The nanobody covered a surface of Weaselvirus phosphohydrolase where helices bearing aromatic and aliphatic side chains met polar, charged loops. All structures and binding outcomes described here were computed, not measured.

Target sequence: MSYLWNYAGTDRHYHTFEHIGQMITDLHKYFPEYAEDQVLKDAIMYHDCIYKADSESGYNEEQSFLAAVEELGISEHSGKYSEIKGLILITHKHENPVTLKQKIMIDLDLAGLASDNYVKNSVAIRKEYHMFSDELWLLGRQAFLNKFINRKIYQTELGCELWETRAKLNLADELVHIERKLFKTKG

Starting nanobody: EVQLLESGGGLVQPGGSLRLSCAASGRMDGLLTMAWFRQAPGKERELVSEIFSSGSTNYADSVKGRFTISRDNSKNTLYLQMNSLKPEDTAVYYCNAVFADDRGLASYWGQGTLVTVSS

Here is the predicted structure of the unmutated complex.
Amino acid sequence: MSYLWNYAGTDRHYHTFEHIGQMITDLHKYFPEYAEDQVLKDAIMYHDCIYKADSESGYNEEQSFLAAVEELGISEHSGKYSEIKGLILITHKHENPVTLKQKIMIDLDLAGLASDNYVKNSVAIRKEYHMFSDELWLLGRQAFLNKFINRKIYQTELGCELWETRAKLNLADELVHIERKLFKTKG
Amino acid sequence: EVQLLESGGGLVQPGGSLRLSCAASGRMDGLLTMAWFRQAPGKERELVSEIFSSGSTNYADSVKGRFTISRDNSKNTLYLQMNSLKPEDTAVYYCNAVFADDRGLASYWGQGTLVTVSS
């Protein structure tokens, strides 16, 4: 059975076919010169196909890359191997892209931060992380939000124009809410 | 890369005591909590106790008053002092460490140490 069927798993609330579909839709709409780039499309399709919330740092991205290589029959010696590896693994930290396709991959993966569905998406991600206590979740979520709120989020000029301001407003709103919850927990 | 290595398991009679250790190696930046979980045969893994970087602790109701979690930051070692052991405490005990991560949380597990409480 294809690794892509993992997006239909009952454990998936945010990392679903809807997430993948939105990235493909945004690719066609905003980066049409790349809409038929097969390596980028394959990277999008596979980048979250393995997703365990209770895993080591980078595990999901590494395993998703390996799943793509196995299922697509990509030779270890091919340029496609190197390129798809870079495109999938960049979604771990969303930092230091070295190619335009990596910048596009980051921006497509993070476009949801600017979405009107931001709160719905945050709730869906919490459901995927259900095995962690509320206190631990809030601490981890706070760290995630702090990472992005004080840096340049989007790596393409278009991504910045489209999404940077709205994403930062969404992150700031959630961060205030989380800090209030953590303060009440402490006392 | 973080690695966790448990030790201190063994066979003990009911009413006895054991002290589990978990040696952590690697970068500890961003550590949020360390914990002991256990899994008995045929059962799901359950949280036994946790200690946050702040020093705050939590215990499962079934072990409160009998088990004590502690951490030696100078040795990067987590401990579980288990007193008044009961047959129902028999399980593989796992060390867990949870870090702040680029996607929210990252979790690391040891391979486990067996505790058997039997007469």

Numbering runs sequentially along each chain rather than by an antibody convention. Every replacement was made in the nanobody, and each mutant was built from and compared with the incumbent, the best design up to that point.

With Phe52Tyr in CDR2, predicted binding remained about unchanged. Phenylalanine had rested against target Glu135, Leu136 and Leu139. Tyrosine kept Glu135 and hydrogen-bonded to target Ser133 but left both leucines, so the polar gain may have offset the nonpolar loss.

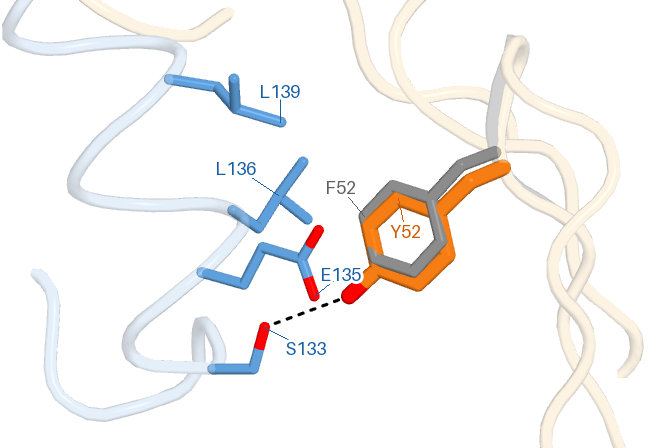
Phe52Tyr near target Ser133, Glu135, Leu136 and Leu139, with the old side chain gray, the new one orange and target residues blue. These views use one predicted model apiece and draw its polar contacts as dashes; the discussion ignores those that don't recur across predictions.

Following Asp102Ile in CDR3, modelled binding was reduced. Aspartate had lain against target His92 and Lys93 and formed salt bridges with Lys93 and Lys147, although it also sat near the like-charged Glu95. Isoleucine touched His92, both lysines and Phe148 but could not pair charges, and neighbouring binder Asp101 lost its packing against target Ser57.

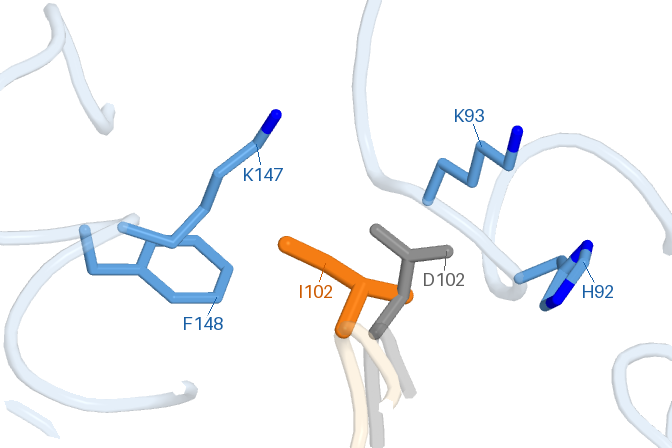
Asp102Ile near target His92, Lys93, Lys147 and Phe148.

Asp102Trp with Ser107His, both in CDR3, was predicted to make binding much weaker. Ser107 had hydrogen-bonded to target Asp54, touched Phe132 and paired its backbone with Ser55 and Glu56. The mutant could not be placed reliably on the target, leaving it unclear whether one bulky ring or both were responsible.

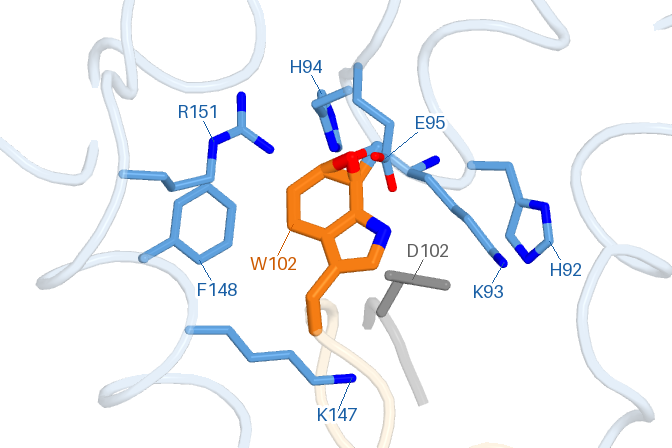
Asp102Trp near target His92, Lys93, Glu95 and Lys147.

The Asp102Ala mutant was expected to perform like the incumbent. Alanine still touched target His92 and Lys93, and binder Asp101 gained a hydrogen bond to His92. The salt bridges thus appeared dispensable, and their loss alone could not explain the isoleucine result. Its branched shape may have mattered.

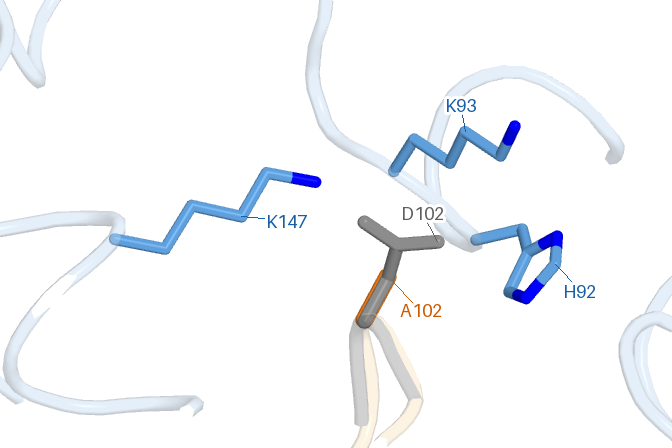
Asp102Ala near target His92, Lys93 and Lys147.

For Asp102Tyr with Ala106Ser, computed binding again stayed about level. Tyrosine lay against target His92, Lys93 and Lys147 without salt bridges, while serine added target Glu56 to alanine's contact with Ser57. In this pairing at least, position 102 accommodated a large ring.

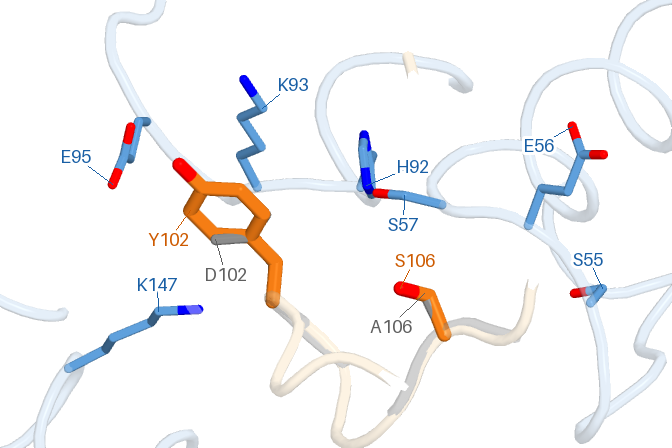
Asp102Tyr and Ala106Ser near target Glu56, Ser57, His92, Lys93 and Lys147.

After Thr33Ala in CDR1 and Leu105Met in CDR3, predicted binding was enhanced. Alanine preserved threonine's contact with target Leu136. Methionine retained leucine's partners, target Tyr129, Phe132, Trp137 and Gly140, and also reached Leu136, perhaps because an unbranched chain conformed better to this hydrophobic patch. Binder Glu50 and Asp101 gained hydrogen bonds to target Ser133 and His92, while binder Ser107 and Trp109 lost theirs to Asp54. Neither replacement could be credited alone, and both passed into the new incumbent.

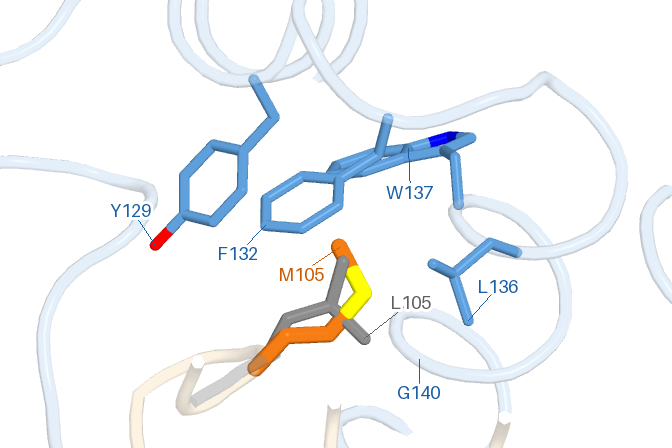
Leu105Met near target Tyr129, Phe132, Leu136, Trp137 and Gly140.

In the model, Val98Tyr with Met105Val made binding far weaker. Tyrosine at CDR3 position 98 touched the same target residues as valine had, Phe132 and Leu136. Valine at 105 kept only Phe132 and Trp137, and binder Ala33 lost Leu136. A side chain too short for the patch was a plausible cause, though crowding by tyrosine could not be excluded.

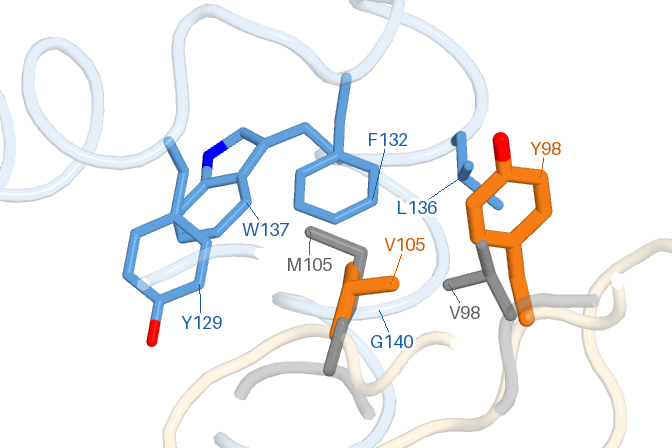
Met105Val and Val98Tyr near target Tyr129, Phe132, Leu136, Trp137 and Gly140.

Carrying Met105Gln and Ser107Asp, the nanobody was predicted to fall far short of the incumbent. No dependable bound arrangement emerged. Judging from the old contacts, glutamine would have brought a polar amide into the hydrophobic patch, and aspartate a negative charge beside target Asp54. Either could have been costly.

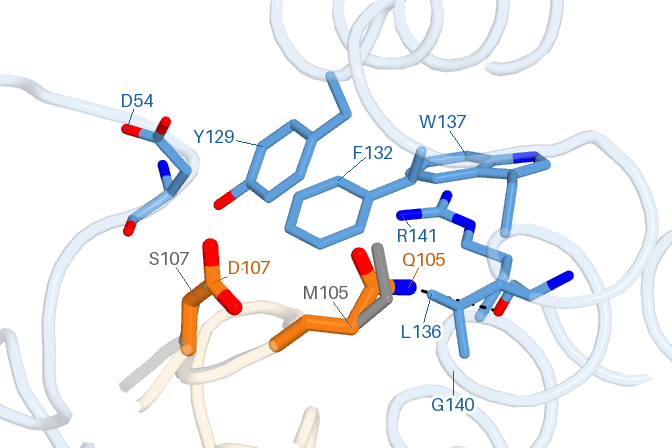
Met105Gln and Ser107Asp near target Asp54, Tyr129, Phe132, Leu136 and Trp137.

With Phe52Leu, predicted binding improved. Leucine touched the same target residues as phenylalanine, Glu135, Leu136 and Leu139, so the contacts did not explain the gain. A smaller aliphatic group may simply have fitted the two leucines better. This mutant became the incumbent.

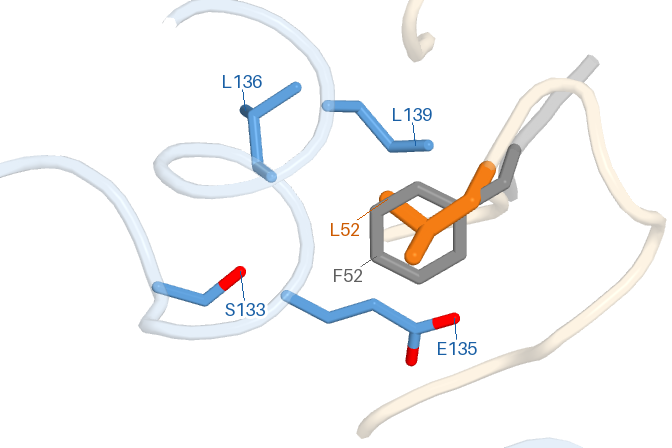
Phe52Leu near target Ser133, Glu135, Leu136 and Leu139.

Following Glu50Arg in CDR2 and Gly104Glu in CDR3, modelled binding was essentially unaltered. Position 50 exchanged its hydrogen bond to target Ser133 for contact with Leu136. Where glycine had only grazed the target, glutamate reached Ile125, Tyr129, Trp137 and Phe144 and formed a salt bridge with Arg141. However, binder Leu52 lost target Leu136 and binder Met105 lost Tyr129. Such losses, or the cost of burying a charge, may have cancelled the gains.

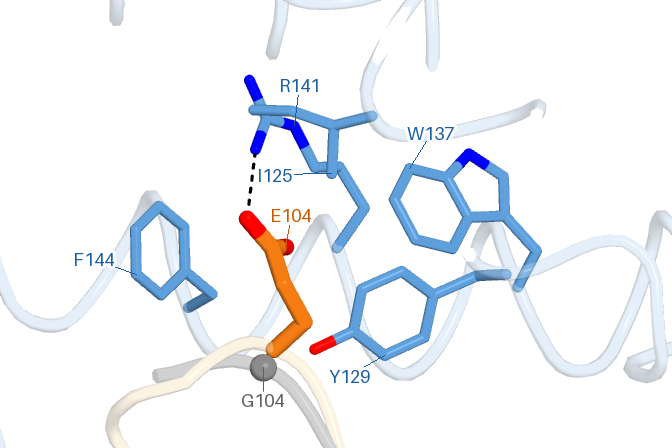
Gly104Glu near target Ile125, Tyr129, Trp137, Arg141 and Phe144.

Met105Leu with Ser107Thr was expected to weaken binding greatly. Restoring leucine gave up target Leu136, and binder Glu50 lost its hydrogen bond to Ser133. Threonine kept serine's contacts with target Asp54 and Ser55 and added a backbone hydrogen bond to Glu56. The contacts cast more suspicion on leucine, without isolating its effect.

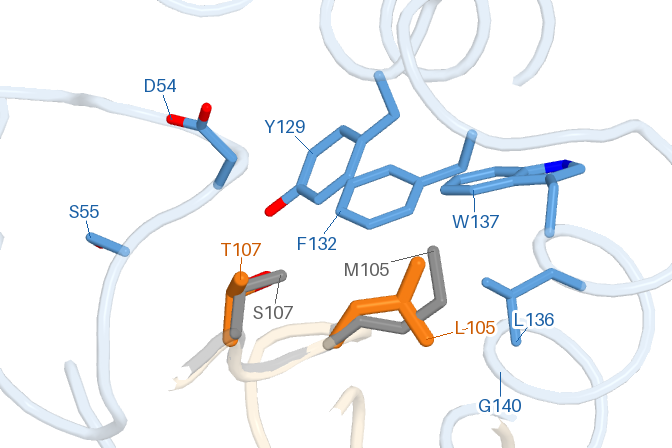
Met105Leu and Ser107Thr near target Asp54, Ser55, Phe132, Leu136 and Trp137.

The mutant combining Ala33Ile with Ser56Asn in CDR2 was predicted to underperform the incumbent by a wide margin. Ala33 had sat against target Leu136, and binder Ser56 had only brushed Glu135. Both replacements added bulk, possibly too much, but the modelled complex was too uncertain to show new contacts.

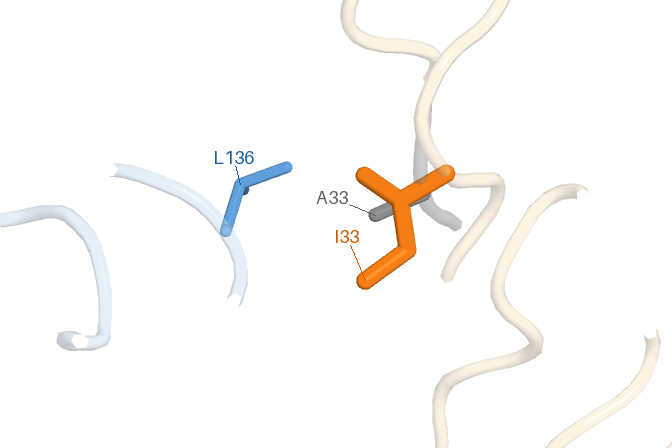
Ala33Ile beside target Leu136.

For Ser54Gly in CDR2 with Ala106Lys, computed binding deteriorated sharply. Glycine lost serine's marginal contact with target Glu135. Lysine touched target Glu56 and Ser57, as alanine had, but formed no salt bridge. Binder Asp101 and Asp102 both lost contacts with target His92, suggesting a disturbed CDR3, although added flexibility in CDR2 might also have contributed.

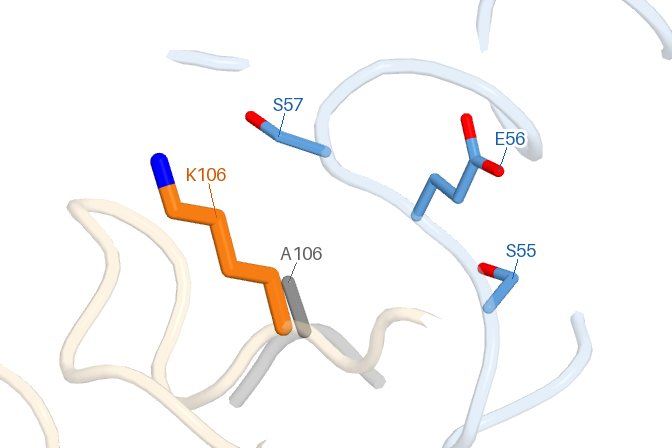
Ala106Lys near target Ser55, Glu56 and Ser57.

After Arg103Phe and Ser107Thr in CDR3, predicted binding was enhanced. Arg103 had formed salt bridges with target Asp48 and Glu61 in the starting design, but in the incumbent it made only glancing contacts. Phenylalanine settled against target His94, Leu110, Leu113 and Phe144, a largely nonpolar pocket suited to its ring. Threonine again added a backbone bond to target Glu56. Binder Asp101 gained a salt bridge with target Lys93, while binder Met105 lost Tyr129 and Gly140. Filling the pocket was the likeliest benefit, though it was not tested alone. Both replacements were carried forward.

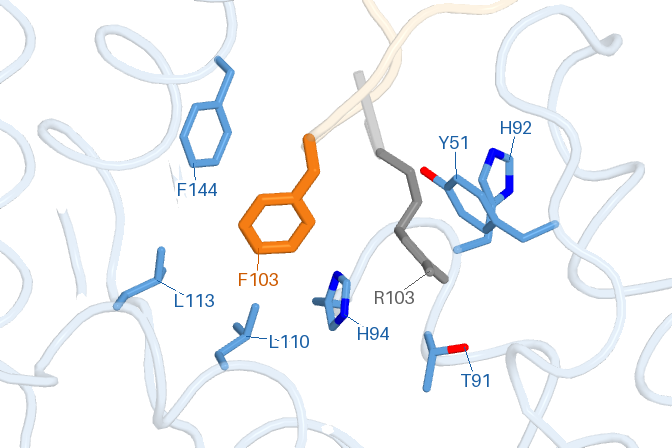
Arg103Phe near target His94, Leu110, Leu113 and Phe144.

On prediction, Phe103Tyr with Tyr108Trp made binding much weaker. Tyrosine at 103 hydrogen-bonded to the backbone of target Asp109 but lost Leu113. Tryptophan still touched target Glu56 but lacked Tyr108's hydrogen bond to the Ser57 backbone, and binder Asp101 lost its links to Ser57 and Lys93. A hydroxyl in the pocket, a loosened hold on the loop, or both may have been responsible.

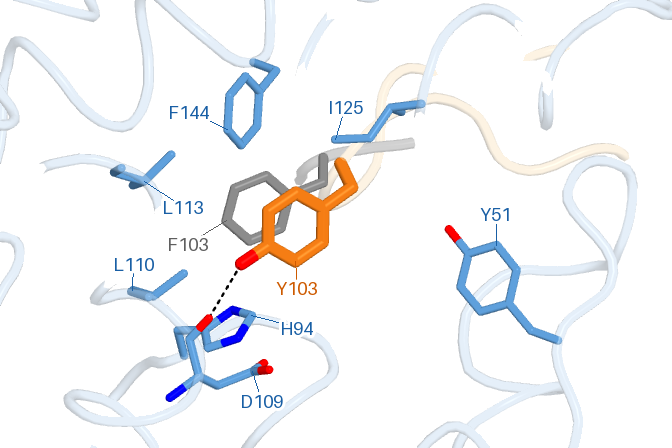
Phe103Tyr near target His94, Asp109, Leu110, Leu113 and Phe144.

The best design overall carried Thr33Ala, Phe52Leu, Arg103Phe, Leu105Met and Ser107Thr. It had a confidently modelled interface and was predicted to bind far better than the starting nanobody.

Final nanobody: EVQLLESGGGLVQPGGSLRLSCAASGRMDGLLAMAWFRQAPGKERELVSEILSSGSTNYADSVKGRFTISRDNSKNTLYLQMNSLKPEDTAVYYCNAVFADDFGMATYWGQGTLVTVSS

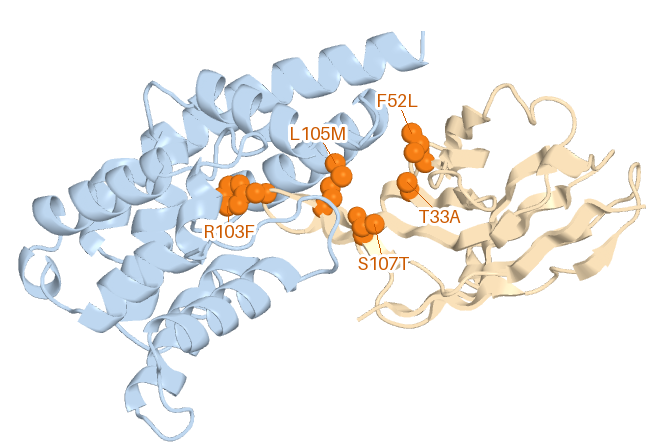
The final complex, with the target pale blue, the binder pale orange and side chains that differ from the start shown as orange spheres.

The predictions favored well-fitted nonpolar side chains against the target's helices. Binder Leu32, Ala33, Leu52 and Val98 gathered around target Leu136, flexible Met105 lay against Phe132, Leu136 and Trp137, and Phe103 filled the pocket by Leu110, Leu113 and Phe144. Only the preference for leucine at 52 came from an isolated replacement.

Polar contacts bordered this core. Binder Ser54 and Ser56 hydrogen-bonded to target Glu135, and binder Asp101 engaged Ser57, His92 and Lys93. Small residues at binder positions 106 and 107, together with Tyr108, held the target loop from Asp54 to Ser57, partly through backbone bonds. Position 102 did not appear to need a charge, although isoleucine was disfavored there.

The predictions also argued against shorter, branched or polar side chains at 105, added bulk at 33 or 98, histidine or aspartate at 107, lysine at 106, tyrosine at 103 and tryptophan at 102 or 108, though each was tested alongside another replacement. A new hydrogen bond or salt bridge brought no predicted advantage in the mutants at 52, 104 and 103 that gained it while surrendering contact with a target leucine.